# A nanobody against flavodoxin, swap by swap

The target is flavodoxin from Pseudomonadota: MARIGIFFGTDTGKTRKVAMQIKKMFDDDLVAKPVNVTRADVEDFMSYDFLILGTPTMGDGLLPGLGADCATENWEEFLPGLRDRDFSGKTIAIFGLGDQVTYPLDFVNAIFYLHEFFETRGARLVGRWPTAGYSFEDSLAVDGGEFLGLALDLDNQANLTEERLNGWLKSISADFGLPL

The starting binder is a nanobody, numbered sequentially like the target rather than by an antibody scheme: QVQLQESGGGLVQAGGSLRLSCAASGGSKRPYGMAWFRQAPGKAREFAAGIFQNDVFIDYEDSVKGRFTISRDNAKNTMYLQMNSLKPEDTAVYYCAATSDPRGIGSRDPNSYAYWGKGTQVTVSS

Predicted complex (target, then binder):
Amino acid sequence: MARIGIFFGTDTGKTRKVAMQIKKMFDDDLVAKPVNVTRADVEDFMSYDFLILGTPTMGDGLLPGLGADCATENWEEFLPGLRDRDFSGKTIAIFGLGDQVTYPLDFVNAIFYLHEFFETRGARLVGRWPTAGYSFEDSLAVDGGEFLGLALDLDNQANLTEERLNGWLKSISADFGLPL
Amino acid sequence: QVQLQESGGGLVQAGGSLRLSCAASGGSKRPYGMAWFRQAPGKAREFAAGIFQNDVFIDYEDSVKGRFTISRDNAKNTMYLQMNSLKPEDTAVYYCAATSDPRGIGSRDPNSYAYWGKGTQVTVSS
């Protein structure tokens, strides 16, 4: 029914807030209601040709999940159900939340792990984002001087979130068919 | 300090199967990744299979893909390697290895692994 699916993992609710902010910008027939991966269905996930994925990065630079001390299952537990699926013909853009001051060496590393998971399964990854304006020291999510997805820091740069999100959505608008 | 103990090695005829186990203990939490390396006589230690961040990422060396299956039982903190359709070329000492560093996730480089078992011998007769 909707063209675009939004799936997110969240620990403190901040990633959910961003996912809902994206959804509010678009009609229900274009963008589906965001789904928390804790309750996601694999066949529903696979039903979309266009996906926006959201994730926090846990303290050691990990995907969220029980192994990263989350209270409930998350991306870590959902992704194995997708391990043998083919993502050829699917377009994916990723946003990730991190704290570049507290974890300057692992800023938004979860973007890298999602990116690699889907890229190795044939997905077309779009929505790279410049590193200008950030103060982290190192990140696995940086390739060729750009983040592999949108990096957001709601802990230290919350005032920049709206402009970064709007710029990013505009940057992927042609790929996703967004009316921006 | 993570301690690793392999078991399940032995002598088997070509075409046969073995299941290796690696029990992990002594750490404050589960390792971020575990892998099997193997070392044939006169050769360098080489990556065989790895399982990382629970079982989100699983990697196999090309020569074992389709014949070996790596798995993990988190309740027992134990990694397994099911080895089917064994060939004489699979003869080696098999080592369990673990990384405590998330940057070692997905690595085939032995230097990315901080913890090693003593190894278990697998011998495949023709």
């Amino acid at each position: 029914m909707a063209r675009i699916g939004i799936f997110f993992g969240t620990d403190t609710g901040k990633t959910r807030k961003v996912a809902m902010q994206i959804k509010k910008m678009f009609d229900d027939d274009l963008v589906a209601k965001p789904v928390n991966v804790t309750r996601a269905d694999v066949e529903d996930f696979m039903s979309y040709d266009f996906l926006i994925l959201g994730t926090p990065t846990m303290g050691d630079g990990l995907l969220p999940g029980l192994g990263a001390d989350c209270a409930t299952e998350n991306w870590e537990e959902f992704l194995p159900g997708l391990r043998d699926r083919d993502f050829s013909g699917k377009t994916i853009a990723i946003f990730g939340l991190g704290d570049q001051v507290t974890y300057p060496l692992d800023f938004v590393n979860a973007i890298f792990y999602l990116h690699e998971f889907f890229e190795t399964r044939g997905a077309r990854l779009v929505g790279r984002w410049p590193t200008a304006g950030y103060s982290f020291e190192d990140s696995l999510a940086v390739d060729g001087g750009e983040f592999l997805g949108l990096a957001l820091d709601l802990d230290n740069q919350a005032n920049l979130t709206e402009e970064r999100l709007n710029g990013w959505l505009k940057s992927i608008s042609a790929d996703f068919g967004l009316p921006l | 300090q993570v301690q690793l103990q392999e078991s399940g090695g032995g002598l088997v005829q070509a075409g046969g199967s073995l299941r290796l186990s690696c029990a992990a203990s002594g750490g404050s939490k589960r390792p971020y990744g575990m892998a099997w390396f193997r070392q044939a006589p006169g050769k360098a230690r080489e990556f065989a299979a790895g399982i990382f961040q629970n079982d989100v990422f699983i990697d196999y060396e090309d020569s074992v893909k389709g014949r070996f299956t790596i798995s993990r039982d988190n309740a027992k903190n134990t990694m397994y390697l099911q080895m089917n359709s064994l060939k004489p070329e699979d003869t080696a000492v098999y080592y369990c290895a673990a990384t405590s560093d998330p940057r070692g996730i997905g690595s085939r480089d032995p230097n990315s692994y901080a913890y090693w078992g003593k190894g278990t011998q697998v011998t495949v007769s023709s």

All structures and binding effects here are computed, and none is measured.

## Trial 1

The change is Asp55→Tyr/Ile58→Val, and the binder's predicted hold on the target is looser. In the starting design, the first reference, these CDR2 residues meet a target helix: Asp55 lies against Pro80 and hydrogen-bonds through its backbone to Arg83, which Ile58 also touches. The variant cannot be placed reliably. Losing a negative charge near the arginine may hurt, as may shortening residue 58.

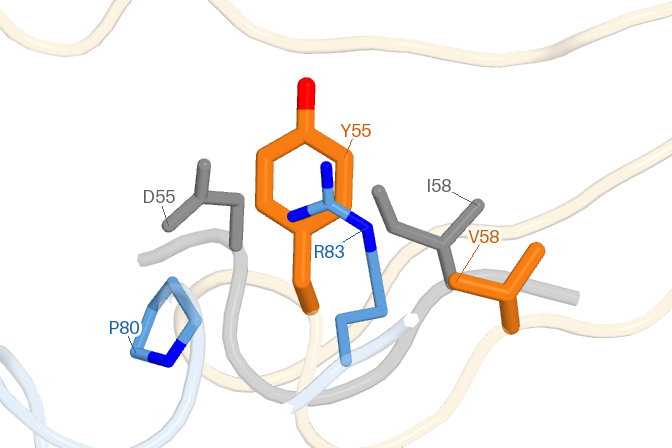
Asp55→Tyr/Ile58→Val beside target Pro80 and Arg83, with old side chains gray, new ones orange and target residues blue. The close-ups each come from a single predicted structure, whose polar contacts are dashed; a bond that most other predictions lack is treated as absent in the text.

## Trial 2

Predicted affinity after Tyr32→Arg/Ile105→Val is sharply reduced. In the reference, Tyr32 of CDR1 hydrogen-bonds to target Asp60 and rests on Leu62, while Ile105 of CDR3 touches target Tyr113. Both swaps give up nonpolar surface, a possible cause, though the variant's position is too uncertain to tell.

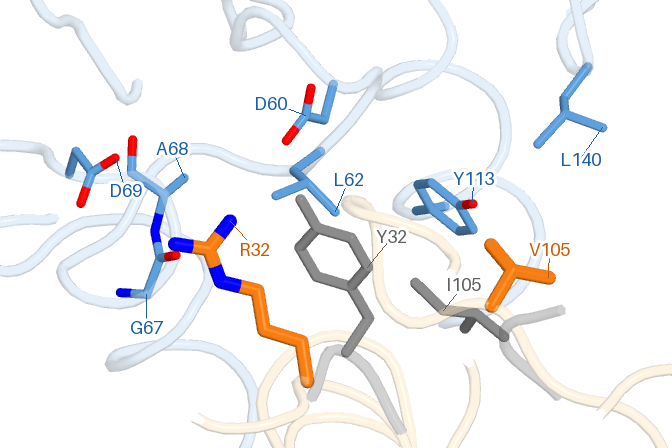
Tyr32→Arg/Ile105→Val laid onto the earlier pose, near target Asp60, Leu62 and Tyr113.

## Trial 3

With Val56→Ile/Ile105→Val, the modelled association seems to deteriorate. Val56 of CDR2 nestles among target Glu76, Leu79, Pro80 and Phe117. An extra carbon could crowd that site, while the shorter residue 105 could lose its reach to target Tyr113. No dependable complex emerges to separate these possibilities.

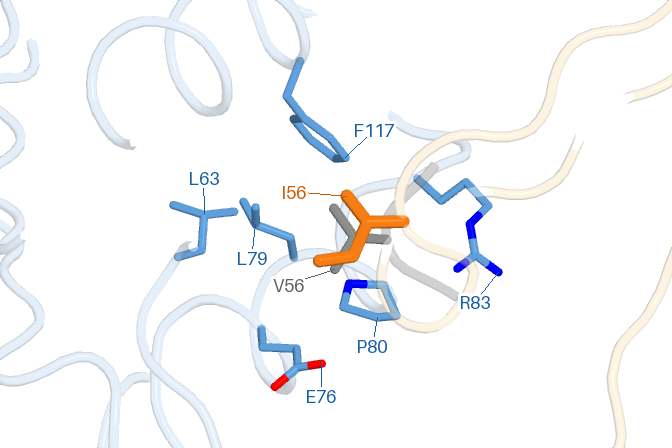
Val56→Ile among target Glu76, Leu79, Pro80 and Phe117.

## Trial 4

If Gln53→Leu is engineered into the binder, the target is expected to find it a looser partner. Gln53 of CDR2 touches target Leu62, Leu63 and Glu76 and hydrogen-bonds to the Leu63 backbone. A leucine side chain cannot form that bond, which may matter in this setting, but its own contacts remain unresolved.

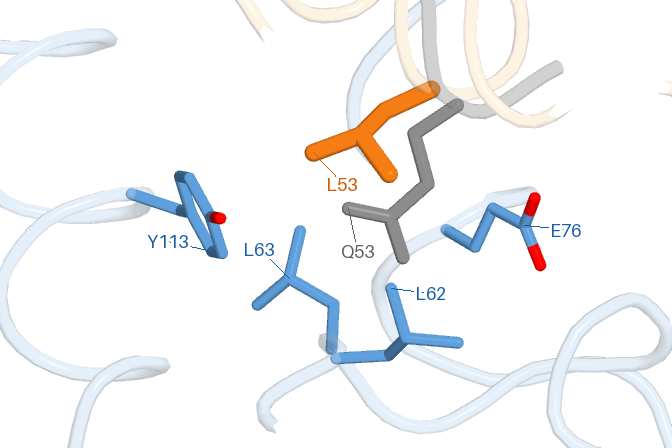
Gln53→Leu near target Leu62, Leu63 and Glu76.

## Trial 5

The change is Tyr32→Phe/Gln53→Ile/Asn54→Arg, and the computed hold is much looser. The swaps remove the groups that hydrogen-bond to target Asp60 and Leu63, and put a long cation where Asn54 of CDR2 touches target Glu76. With no trustworthy placement, the blame cannot be divided.

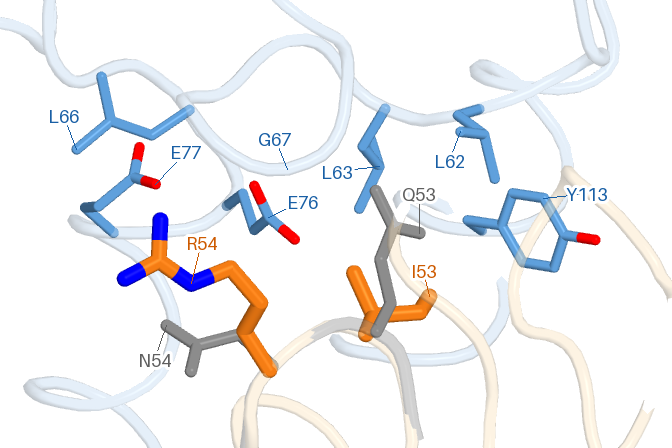
Gln53→Ile/Asn54→Arg laid onto the earlier pose, near target Leu62, Leu63 and Glu76.

## Trial 6

Predicted affinity after Tyr32→Asn/Ile58→Asp falls steeply. Asparagine lacks the ring that covers target Leu62, and aspartate replaces a nonpolar contact with target Arg83. An acid beside an arginine looks attractive, yet this pair of swaps yields no well-defined complex.

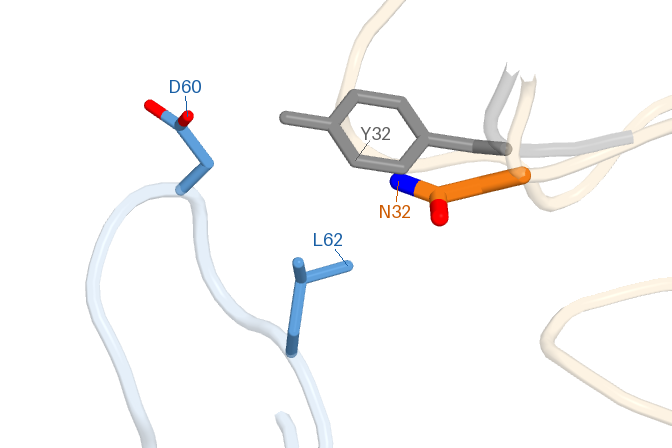
Tyr32→Asn beside target Asp60 and Leu62.

## Trial 7

With Tyr32→Phe/Asn54→Gly, the modelled association seems to improve greatly, and this design becomes the reference. Phe32 stays against target Leu62 but loses the hydrogen bond to Asp60, a residue that binder Pro102 also leaves. Gly54 only grazes target Glu76.

The lost contacts do not explain the gain. Glycine may let CDR2 turn more comfortably, but neither swap is tested alone.

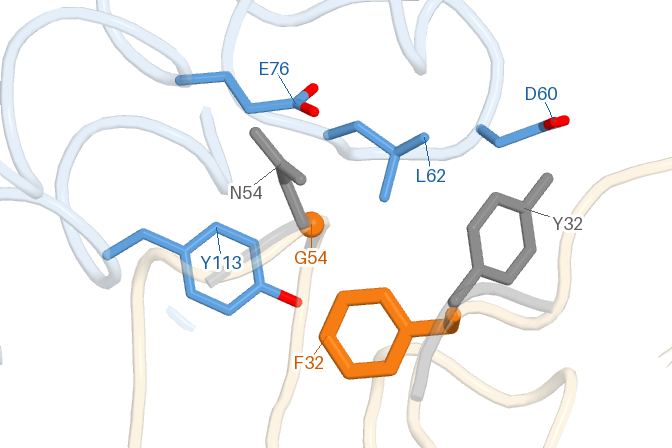
Tyr32→Phe/Asn54→Gly near target Asp60, Leu62 and Glu76.

## Trial 8

If Gln53→Leu is introduced into the new reference, the target is expected to find it a far looser partner. Leu53 touches target Leu63 and Tyr113 but gives up Leu62 and the hydrogen bond to the Leu63 backbone. In this background, the new nonpolar contact apparently does not repay those losses.

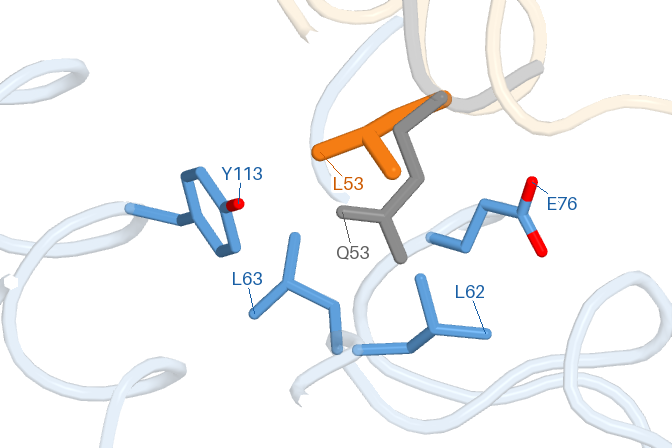
Gln53→Leu near target Leu62, Leu63 and Tyr113.

## Trial 9

The change is Ile105→Leu, and the predicted hold is tighter, so the swap is carried forward. Isoleucine touches only target Tyr113, whereas leucine reaches Phe112 as well. Binder Gln53 also gains contact with Tyr113. Leucine branches farther from the backbone than its isomer, which probably suits this pair of aromatic rings on a target helix.

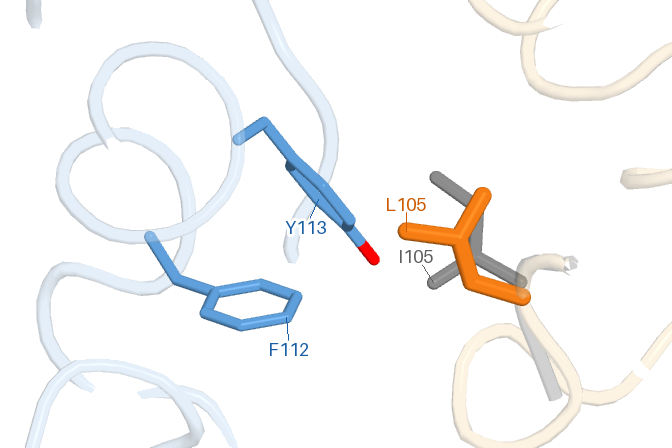
Ile105→Leu against target Phe112 and Tyr113.

## Trial 10

Computed affinity after Phe52→Trp/Gln53→Leu/Ser100→Asp is improved, and all three swaps enter the reference. Leu53 forfeits the hydrogen bond while keeping contact with target Leu63 and Tyr113, and binder Phe57 now reaches target Glu116. Residues 52 in CDR2 and 100 in CDR3 make no lasting target contact before or after.

Since Gln53→Leu fares poorly alone, its effect seems to depend on its surroundings. Trp52 and Asp100 may reshape the loops, or the earlier Leu105 may help.

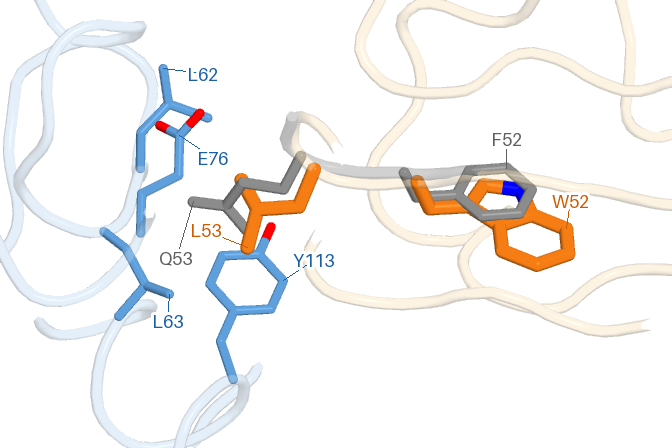
Gln53→Leu/Phe52→Trp near target Leu62, Leu63 and Tyr113.

## Trial 11

With Phe32→Glu/Arg103→Tyr, the modelled association seems to deteriorate badly. In the reference, Phe32 now leans on target Tyr113, while Arg103 of CDR3 forms a salt bridge with target Asp138 and touches Leu140. The variant has no reliable placement. Removing a cation and adding an anion plausibly works against this acidic surface, and the ring at 32 is lost too.

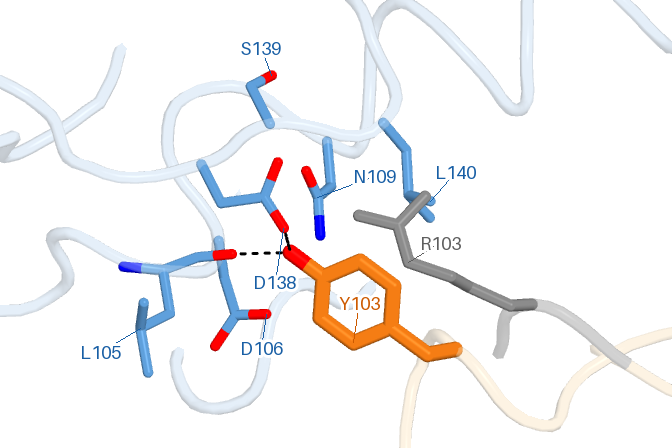
Arg103→Tyr near target Asp106, Asp138 and Leu140.

## Trial 12

If Leu53→Ser is made, the target is expected to find the binder a looser partner. Serine hydrogen-bonds to target Glu76 but abandons Leu63 and Tyr113, and binder Leu105 slips off target Phe112. Binder Arg103 gains a salt bridge to target Asp106 and a hydrogen bond to the backbone of the target's Leu105. These polar gains apparently count for less than the lost nonpolar packing.

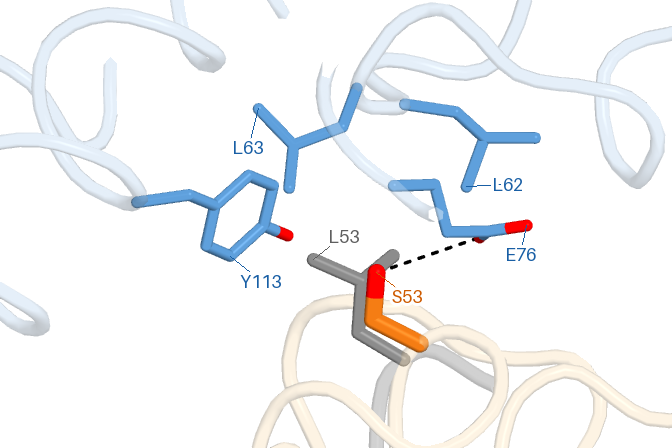
Leu53→Ser near target Leu63, Glu76 and Tyr113.

## Trial 13

The change is Leu53→Gln/Leu105→Ile, and the predicted hold is much looser. Restoring these starting residues recovers Gln53's contact with target Leu62 and its bond to the Leu63 backbone. Binder Pro102 and Arg103 also gain hydrogen bonds.

However, residue 53 leaves target Tyr113, residue 105 leaves Phe112, and binder Phe57 leaves Glu116. Packing around this helix again seems to matter more, in keeping with trial 9.

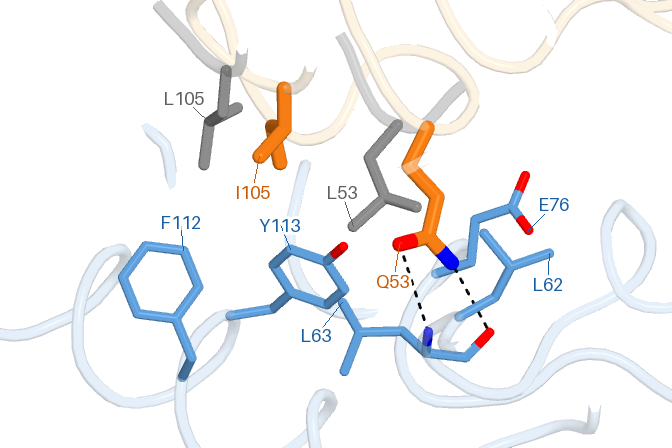
Leu53→Gln/Leu105→Ile near target Leu63, Phe112 and Tyr113.

## Trial 14

Predicted affinity after Asp55→Arg/Arg103→Tyr is greatly reduced, and the binder sits differently. Residue 55 trades its backbone bond to target Arg83 for salt bridges with Asp60 and Glu76, contact with Leu62 and a hydrogen bond to the Gly67 backbone. Tyr103 has no stable partner, where arginine held target Asp138 and Leu140. One well-connected side chain apparently cannot make up for the loss of the earlier arrangement.

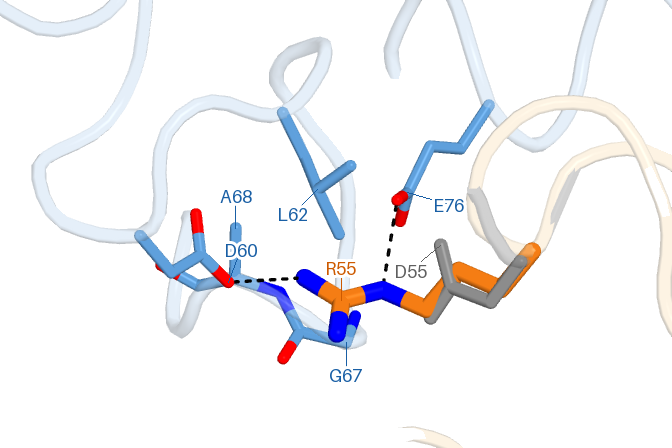
Asp55→Arg near target Asp60, Leu62, Gly67 and Glu76, with the old binder laid onto the new pose.

## Trial 15

With Ile58→Pro, the modelled association seems to deteriorate severely, leaving no credible placement. Ile58 rests against target Arg83. Proline shortens that reach, removes a backbone NH and restricts the chain, so it may also disturb the neighbouring binder residues Val56 and Phe57.

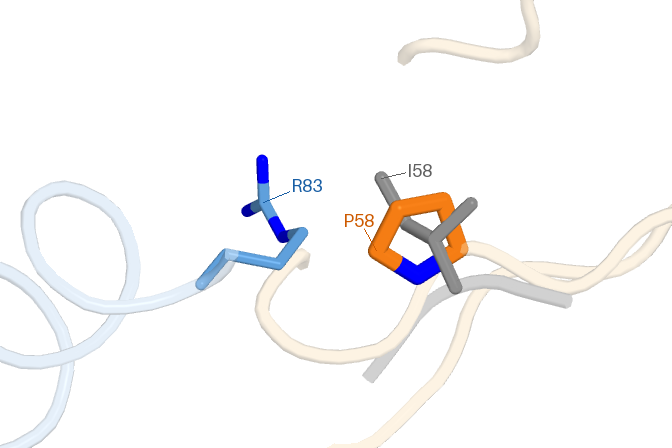
Ile58→Pro laid onto the earlier pose, beside target Arg83.

## Trial 16

If Leu53→Asp/Leu105→Asn is engineered in, the target is expected to find the binder a far looser partner. The two leucines together cover target Leu63, Phe112 and Tyr113. Their replacements are similar in size but polar, and probably costly to bury against that patch. The variant's contacts cannot be established.

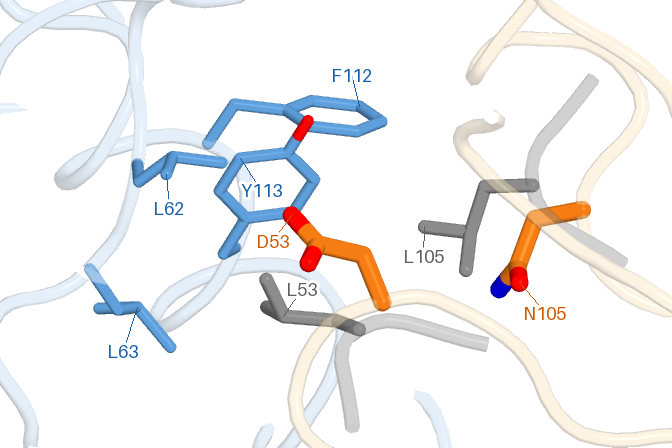
Leu53→Asp/Leu105→Asn near target Leu63, Phe112 and Tyr113.

## Trial 17

The change is Val56→Arg, and the computed hold is much looser. Valine fits among target Glu76, Leu79 and Phe117. Arginine could in principle pair with the glutamate, but no convincing complex forms. It is probably too long and too polar for this site.

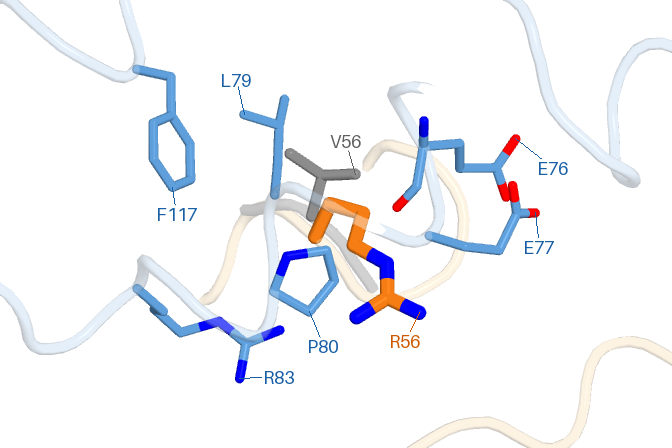
Val56→Arg laid onto the earlier pose, near target Glu76, Leu79 and Phe117.

## What this target wants

The best design is that of trial 10, which carries Tyr32→Phe/Phe52→Trp/Gln53→Leu/Asn54→Gly/Ser100→Asp/Ile105→Leu. It is predicted to bind far better than the start, with a confidently modelled interface.

Its sequence is: QVQLQESGGGLVQAGGSLRLSCAASGGSKRPFGMAWFRQAPGKAREFAAGIWLGDVFIDYEDSVKGRFTISRDNAKNTMYLQMNSLKPEDTAVYYCAATDDPRGLGSRDPNSYAYWGKGTQVTVSS

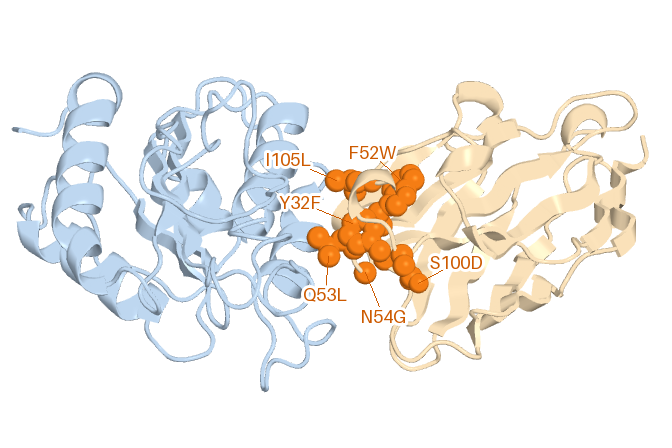
The whole final complex, with the target pale blue, the binder pale orange and side chains that differ from the start as orange spheres.

The predictions favor a nonpolar centre built around target Tyr113, which binder Phe32, Leu53, Phe57 and Leu105 all touch. Position 105 does best with leucine, reaching target Phe112, and position 56 with a compact valine against target Leu79 and Phe117. Position 32 seems to suit an aromatic ring, with phenylalanine gaining alongside Gly54. Leucine at 53 is favored only in the company of Trp52, Asp100 and Leu105.

Around this centre, binder Lys29, Arg30 and Arg103 form salt bridges with target Asp60, Glu76 and Asp138, respectively, while binder Asp55 and Ile58 meet target Arg83. The predictions favor keeping these, although Lys29 and Arg30 are never varied and positions 55 and 103 change only alongside other swaps.

They disfavor small or polar replacements for the final leucines, arginine at 56, proline at 58, and extra hydrogen bonds or salt bridges bought at the expense of the central packing.